Biochemist: Which surface of the target does this nanobody cover? The target is a darcynin family protein from Streptomycetaceae, or possibly one domain of it.

Target sequence: MTYTILLTCDFAPSWLAFSRAERKRYRAEHVLPVFARHAGRITARFYDSESFHAEFSDLIRLETERLEHYFLLIEELRDCPLLVEGHVELRESFIAVENGYRVIPEAVLGTPTDTAARRSTDKELI

Starting nanobody: QVQLQESGGGLVMTGGSLRLSCAVSGRTLSRANMAWFRQAPGKEREFVSGMRGRSDSTYSADSVKDRFTISRDKTKNTVYLQMNSLKPEDTAVYYCAAGPLFSGGVPTKEEFYPYWGQGTQVTVSS

The two are predicted to dock like this:
Amino acid sequence: MTYTILLTCDFAPSWLAFSRAERKRYRAEHVLPVFARHAGRITARFYDSESFHAEFSDLIRLETERLEHYFLLIEELRDCPLLVEGHVELRESFIAVENGYRVIPEAVLGTPTDTAARRSTDKELI
Amino acid sequence: QVQLQESGGGLVMTGGSLRLSCAVSGRTLSRANMAWFRQAPGKEREFVSGMRGRSDSTYSADSVKDRFTISRDKTKNTVYLQMNSLKPEDTAVYYCAAGPLFSGGVPTKEEFYPYWGQGTQVTVSS
């Protein structure tokens, strides 16, 4: 079974303030190697909306046969300088399986029982 | 690798209480969804209670939601299940499970949890 994960990103003002050359270098040194180390286990496609000229994808499509590969990738990615320094935040992660009818809604149970926690689920970073 | 070890199971009388512990090694709890599942003799394993990483939002199955509480201690890297008002129908092997964050709440299906403990037996006698 193949899992598809859609991962969205938010860009902080600090990232957008870098020059185009600096953003390209930062991505090449700190982000792309993370994905390359996992390439045999999880594939990635990067999508850039161009709306913000960020020089980094605001949508990443991941495919893997095992969710542990995604877990390992995302944990390593969160530890890279781009995310640790707060230039980019991983926003949302949606998962689907090959049969699109049996989907993320079944993976999501009810709203948390705590009012504060309830509101945070719509905005929680991953 | 993430490793999970449950403890705290045992024999308890109807109406009694137990607290299960799940020690996590190799990874911090703040970034993982954590859940408790249980399997009674002759039955399929079922979701009991879960907690989102980062937000600590929780969700529990209807059959236990007023009696069982999931919590964690980040300093000890440990997840707990407080079980109160225990009933004979709560007799089962209880499993701790961990998985990656996804948007939309607490996953209740086993397939979203790649890491599992060995289980701890809880027996509730009349």
């Amino acid at each position: 079974m193949t899992y598809t994960i859609l991962l969205t990103c938010d860009f902080a003002p600090s990232w957008l303030a870098f020059s185009r050359a600096e953003r390209k270098r930062y991505r090449a040194e700190h982000v792309l190697p993370v994905f390359a180390r996992h390439a045999g286990r999880i594939t990635a496609r990067f999508y850039d909306s161009e709306s913000f000229h960020a020089e980094f994808s605001d949508l990443i499509r991941l495919e893997t046969e095992r969710l542990e590969h995604y877990f390992l990738l995302i944990e390593e990615l969160r530890d890279c300088p781009l995310l640790v320094e707060g230039h980019v935040e991983l926003r949302e992660s949606f998962i689907a399986v090959e049969n699109g009818y049996r989907v993320i809604p079944e993976a999501v149970l009810g709203t948390p029982t705590d009012t504060a926690a309830r509101r945070s689920t719509d905005k929680e970073l991953i | 690798q993430v490793q999970l070890q449950e403890s705290g199971g045992g024999l308890v009388m109807t109406g009694g209480s137990l607290r299960l512990s799940c020690a996590v090694s190799g990874r911090t709890l703040s970034r993982a969804n954590m859940a408790w599942f249980r399997q009674a003799p002759g039955k399929e394993r079922e979701f009991v209670s879960g907690m989102r990483g980062r937000s600590d939002s929780t969700y529990s199955a209807d059959s236990v939601k007023d009696r069982f509480t999931i919590s964690r201690d980040k300093t000890k890297n440990t997840v707990y299940l407080q079980m109160n008002s225990l009933k004979p129908e709560d007799t089962a092997v209880y499993y701790c499970a961990a998985g990656p964050l996804f948007s939309g709440g607490v996953p209740t299906k086993e397939e979203f949890y790649p890491y599992w403990g060995q289980g701890t037996q809880v027996t509730v006698s009349s």

Structural biologist: It covers a helix, the neighboring strands and part of the tail. Numbering runs sequentially along each chain, without an antibody scheme. CDR3 lies against the target's Leu67, Tyr70, Phe71 and Ser93 to Ile95. CDR1 forms salt bridges with the target's Glu75 and Asp79, and CDR2 reaches its C-terminus. All structures and outcomes here are computational predictions, unconfirmed by experiment.

Biochemist: What does E111I do in CDR3, where the glutamate only grazes the target's Tyr3 and Leu67?

Structural biologist: It is predicted to boost binding, and this variant becomes the working design. Ile111 packs against the target's Met1 and makes a backbone hydrogen bond to Tyr3. This greasy patch probably suits a hydrocarbon better than a charge.

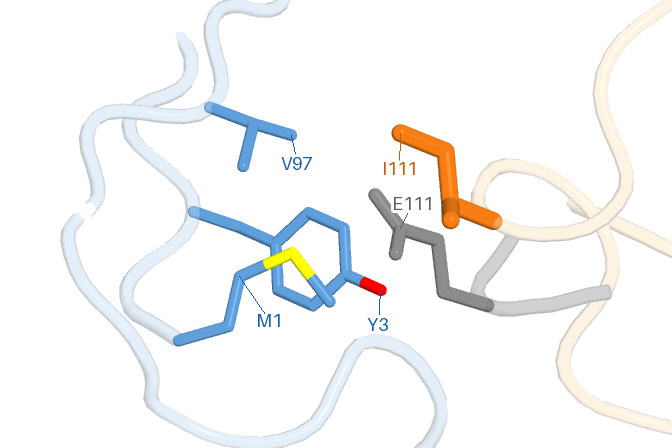
E111I beside the target's Met1, Tyr3 and Val97, with old side chains gray, new ones orange and target residues blue. These views use one predicted model apiece and draw its polar contacts as dashes; some don't hold up in repeat predictions, and the text doesn't count them.

Biochemist: And G105E, at a CDR3 glycine with no lasting target contact?

Structural biologist: Predicted affinity is essentially unchanged, so the glycine stays. The glutamate finds no steady partner either.

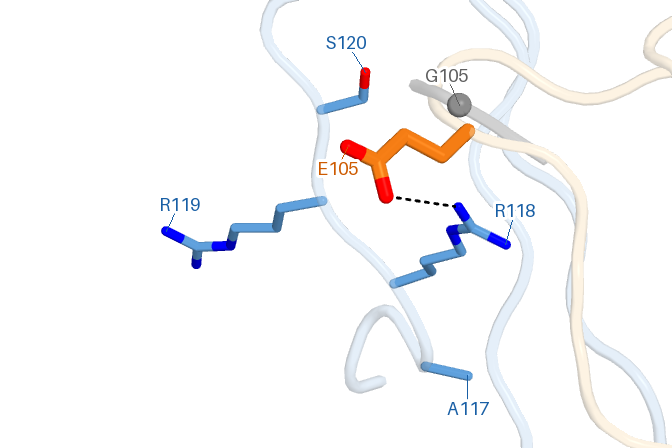
G105E with the target's Ala117, Arg118, Arg119 and Ser120.

Biochemist: What about R31Y with T108V? In CDR1, Arg31 pairs with the target's Glu75 and Asp79 but sits against its like-charged Arg78. Thr108 in CDR3 has no regular contact.

Structural biologist: The pair is predicted to be tolerated, without gain, and is not kept. Tyr31 gives up the salt bridges but still touches Arg78, while the new valine packs and forms a backbone hydrogen bond with the target's Val108. Losses and gains may cancel.

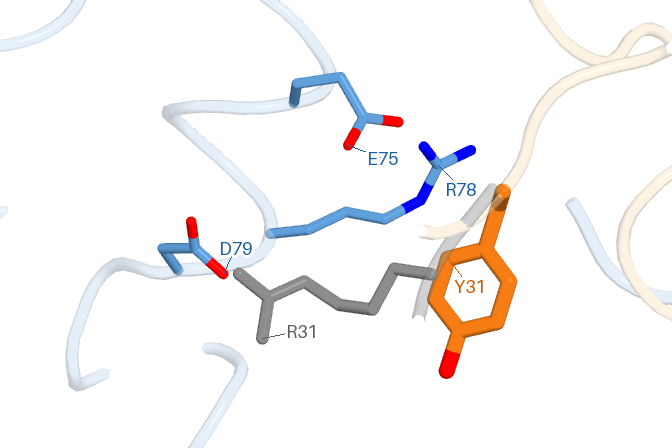
R31Y with the target's Glu75, Arg78 and Asp79.

Biochemist: How about R54K with K109Y? Arg54 in CDR2, also near the target's Arg78, packs on its Ile126 and hydrogen-bonds to that backbone. Lys109 in CDR3 lacks a steady partner.

Structural biologist: This is computed to be neutral, leaving the working design as it is. Lys54 moves to the target's Glu124, and Tyr109 just brushes its Val108. The binder's Arg31 loses its salt bridges, again hinting that they are dispensable.

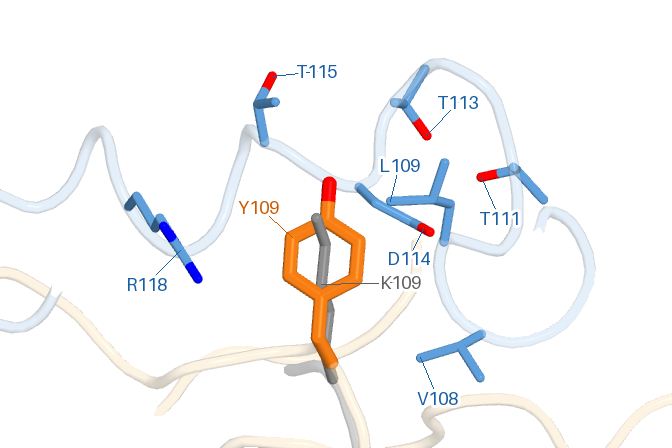
K109Y near the target's Val108, Leu109 and Thr111.

Biochemist: Ser103 in CDR3 hydrogen-bonds twice to the target's Ser93 backbone and touches Phe94. What does S103L do?

Structural biologist: Predicted affinity decreases sharply. Leucine keeps the backbone pairing and adds contact with the target's Glu92, but has no hydroxyl for the second bond, a likely cause. The binder's Arg54 also lets go of the tail.

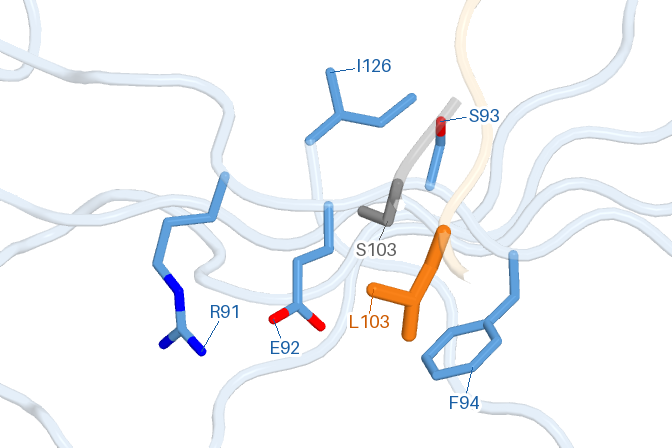
S103L with the target's Glu92, Ser93 and Phe94.

Biochemist: And F112W, enlarging the CDR3 ring that rests on the target's Ile95?

Structural biologist: It is computed to be highly unfavorable. Tryptophan also reaches the target's Tyr3 and Ala107, but the pose shifts and the binder's Arg54 and Leu101 lose the target's Ile126. The larger ring seems to fit only by displacing the nanobody.

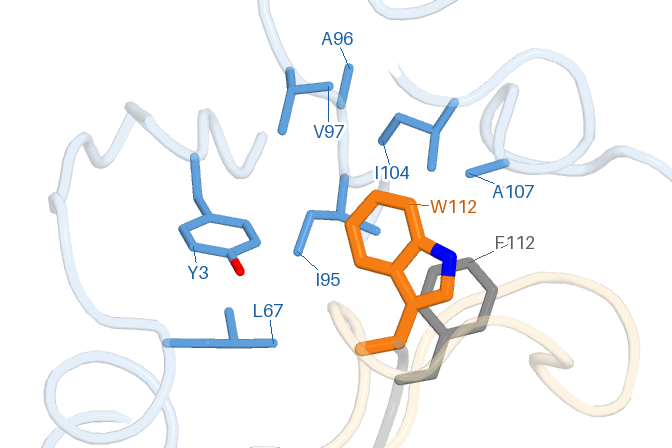
F112W with the target's Tyr3, Ile95 and Ala107.

Biochemist: What of G99S with P114L in CDR3? Gly99 skims the target's Phe71, and Pro114 lies against its Leu67 and Glu68.

Structural biologist: Together they are predicted to be severely damaging, and no reliable binding arrangement emerges. Glycine and proline both shape backbones, so the loop may be disturbed, though neither mutation can be singled out.

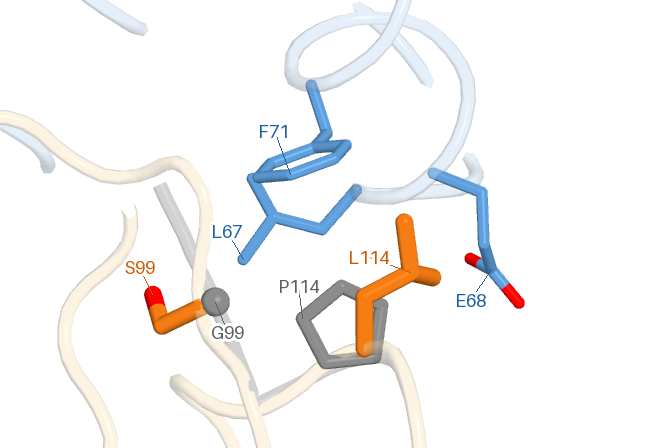
P114L and G99S, overlaid on the earlier design's pose, with the target's Leu67, Glu68 and Phe71.

Biochemist: And L101I with K109N? Leu101 in CDR3 touches the target's Ile126, while Lys109 still has no partner.

Structural biologist: The pair is predicted to be advantageous, and both join E111I in the working design. Ile101 keeps the Ile126 contact, and Asn109 settles against the target's Ile104. That added packing may help, but the two contributions cannot be separated.

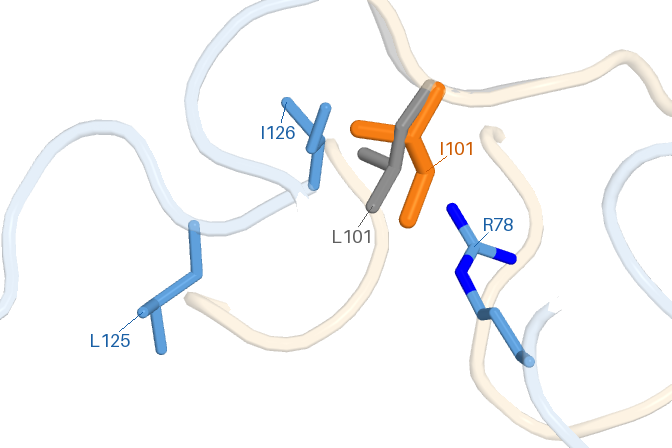
L101I with the target's Arg78, Leu125 and Ile126, the old binder overlaid on the new pose.

Biochemist: What happens with F102L and N109G? Phe102 in CDR3 spans the target's Leu67, Tyr70 and Ile95, and Asn109 touches its Ile104.

Structural biologist: They are predicted to diminish binding greatly. Leu102 retains only Ile95, Gly109 holds nothing, and the binder's Arg54 loses the target's Ile126. Shrinking both side chains probably removes too much packing.

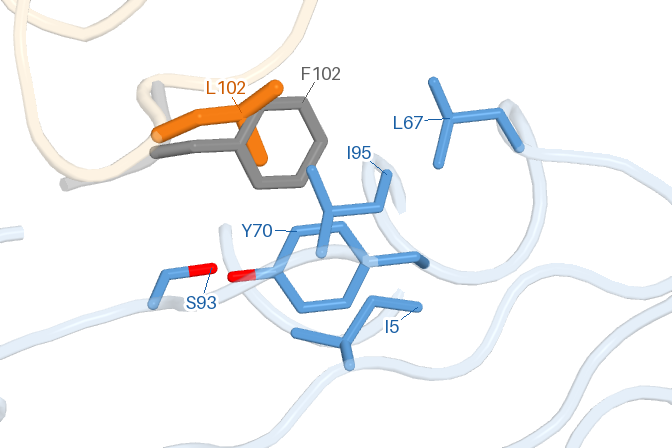
F102L with the target's Leu67, Tyr70 and Ile95.

Biochemist: And R54K with I111F? Arg54 now holds the target's Leu125 and Ile126. Ile111 packs on its Met1 and Ile104 and bonds to Tyr3.

Structural biologist: Predicted affinity decreases. Lys54 keeps Ile126 but not Leu125, while Phe111 trades its predecessor's contacts for packing on the target's Tyr3 and Val108. Since R54K appeared in a neutral variant, the phenylalanine is the likelier cause, though that is unproven.

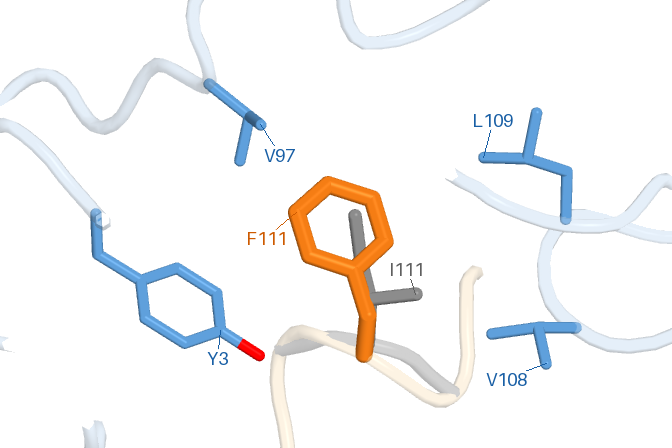
I111F with the target's Tyr3, Val97 and Val108, the old binder overlaid on the new pose.

Biochemist: What about N109D alone, at the asparagine beside the target's Ile104?

Structural biologist: It is computed to be very unfavorable, with no dependable pose. The shape hardly changes, so a negative charge beside a hydrophobic residue is a plausible explanation.

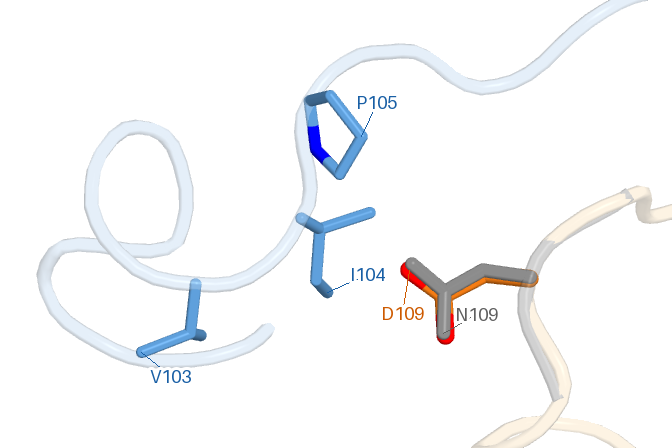
N109D, overlaid on the earlier design's pose, with the target's Val103, Ile104 and Pro105.

Biochemist: And G104I with I111L? The binder's Gly104, in CDR3, has no stable contact, while Ile111 engages the target's Met1, Tyr3 and Ile104.

Structural biologist: Predicted affinity decreases steeply, and the nanobody cannot be placed with confidence. Losing glycine's flexibility or isoleucine's branching could matter, but there are no contacts to judge by.

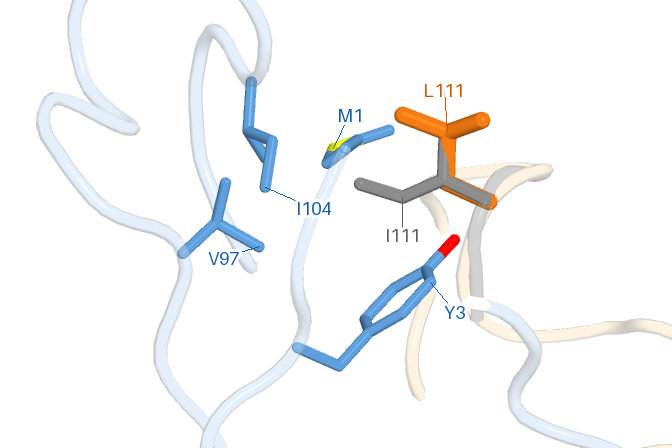
I111L, overlaid on the earlier design's pose, with the target's Met1, Tyr3 and Ile104.

Biochemist: How does I101L fare with P114L? Ile101 meets the target's Ile126, and Pro114 its Leu67 and Glu68.

Structural biologist: The combination is predicted to be heavily damaging, leaving no trustworthy pose. Leu101 was compatible with earlier designs, and both variants carrying P114L lose their pose, so suspicion falls on replacing the proline.

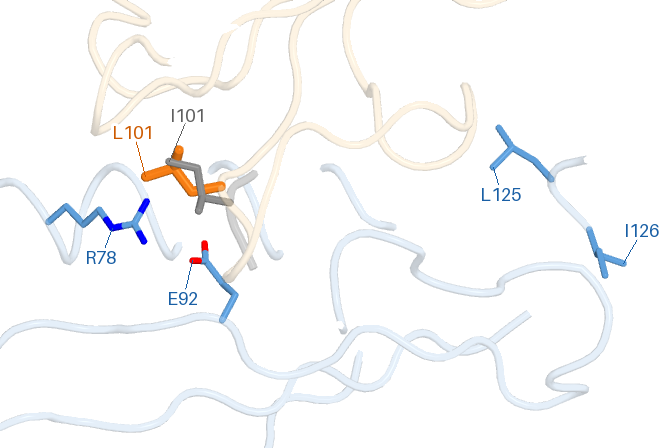
I101L with the target's Arg78, Leu125 and Ile126.

Biochemist: What about F102L with G105E? Phe102 covers the target's Leu67, Tyr70 and Ile95, and Gly105 has no steady contact.

Structural biologist: This is computed to be unfavorable. Glu105 gains a salt bridge to the target's Arg118, but Leu102 again keeps only Ile95. G105E alone was neutral earlier, which points to the missing aromatic ring.

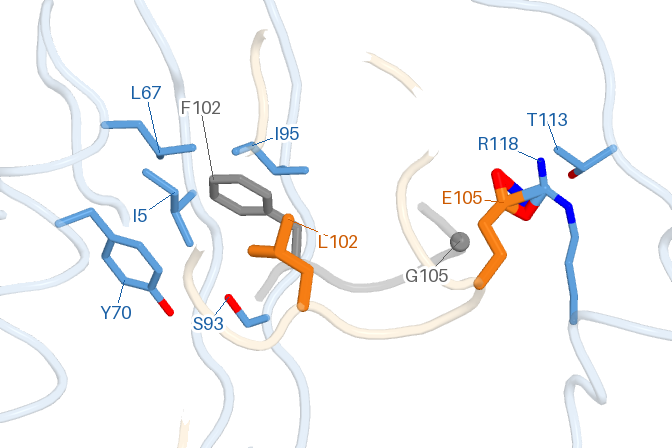
F102L and G105E with the target's Leu67, Tyr70, Ile95 and Arg118.

Biochemist: And R52D with I111F? Arg52 in CDR2 lies on the target's Glu124 and bonds to its Leu125 backbone. Ile111 contacts its Met1, Tyr3 and Ile104.

Structural biologist: They are predicted to diminish binding drastically. The pose shifts, and Asp52 loses touch with the target, while Phe111 preserves the isoleucine's contacts. A short acid may be repelled by Glu124, although the phenylalanine could share the blame.

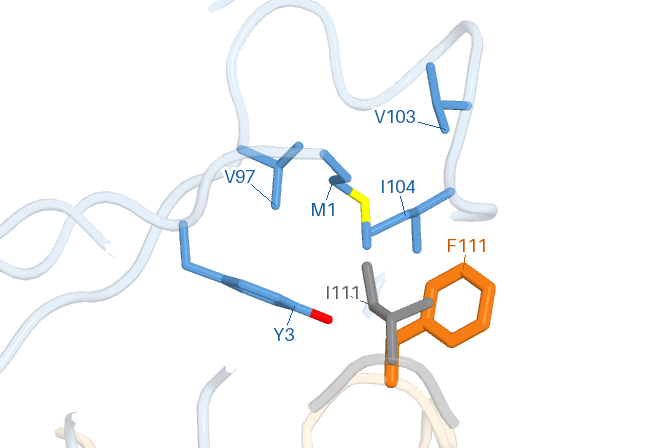
I111F with the target's Met1, Tyr3 and Ile104.

Biochemist: What does S103F do, given the serine's bonds to the target's Ser93 and its contact with Phe94?

Structural biologist: Predicted affinity decreases dramatically. Like leucine, phenylalanine keeps the backbone pairing and touches the target's Glu92 and Phe94, but forfeits the hydroxyl bond. The pose also moves. This site apparently prefers something small and polar.

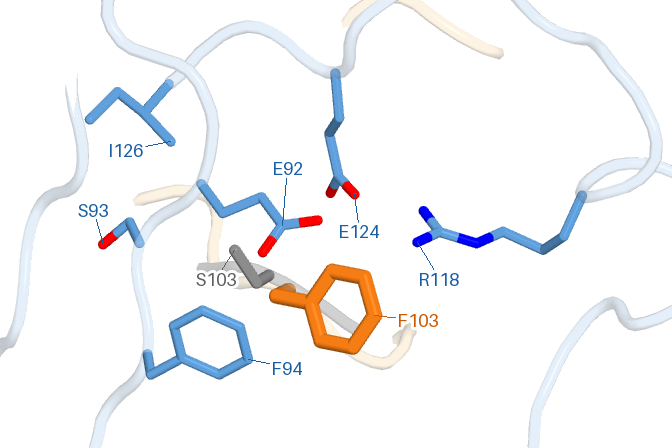
S103F with the target's Glu92, Ser93 and Phe94.

Biochemist: And R54W with G104S? Arg54 holds the target's Leu125 and Ile126 near Arg78, and the binder's Gly104 has no firm contact.

Structural biologist: The variant is computed to be unfavorable. Trp54 leaves the tail for Arg78, Ser104 merely grazes the target's Ser93, Ala117 and Arg118, and the binder's Phe102 loses Leu67. Either mutation could be responsible.

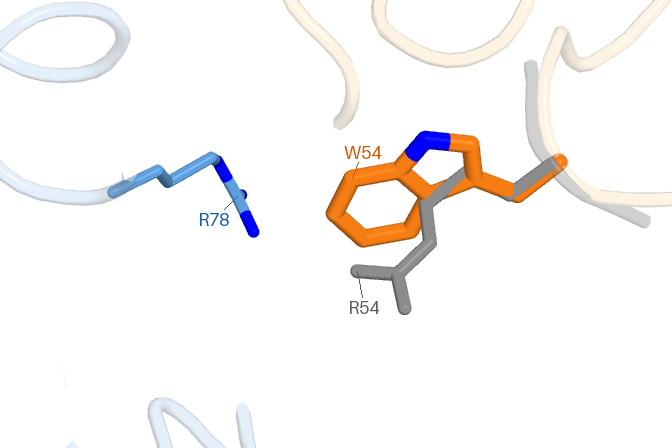
R54W with the target's Arg78, the old binder overlaid on the new pose.

Biochemist: Which design comes out best?

Structural biologist: The one carrying E111I, L101I and K109N. Its predicted affinity is far above that of the start, although the modelled interface is only moderately confident.

Final nanobody: QVQLQESGGGLVMTGGSLRLSCAVSGRTLSRANMAWFRQAPGKEREFVSGMRGRSDSTYSADSVKDRFTISRDKTKNTVYLQMNSLKPEDTAVYYCAAGPIFSGGVPTNEIFYPYWGQGTQVTVSS

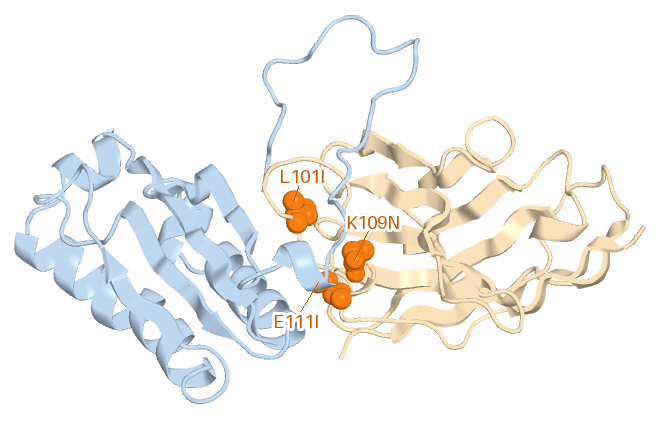
The final complex, with the target pale blue, the binder pale orange and side chains that differ from the start as orange spheres.

Biochemist: So what does this target want from a binder?

Structural biologist: The predictions favor a closely fitted, largely hydrophobic CDR3. That means an aromatic Phe102 across the target's Leu67, Tyr70 and Ile95, a small Ser103 bonding to its Ser93, Phe112 on its Ile95, and Pro114 against its helix. They favor Ile111 by the target's N-terminus, and Ile101 together with a neutral Asn109. In CDR2, Arg52 and Arg54 hold the target's tail, whereas the Arg31 salt bridges look negotiable.

The predictions argue against bulky side chains at binder position 103, tryptophan at 112 and an acid at 109. Less certainly, because these mutations came in pairs, they discourage leucine at 102 or 114, phenylalanine at 111, an acid at 52 and replacing Gly104.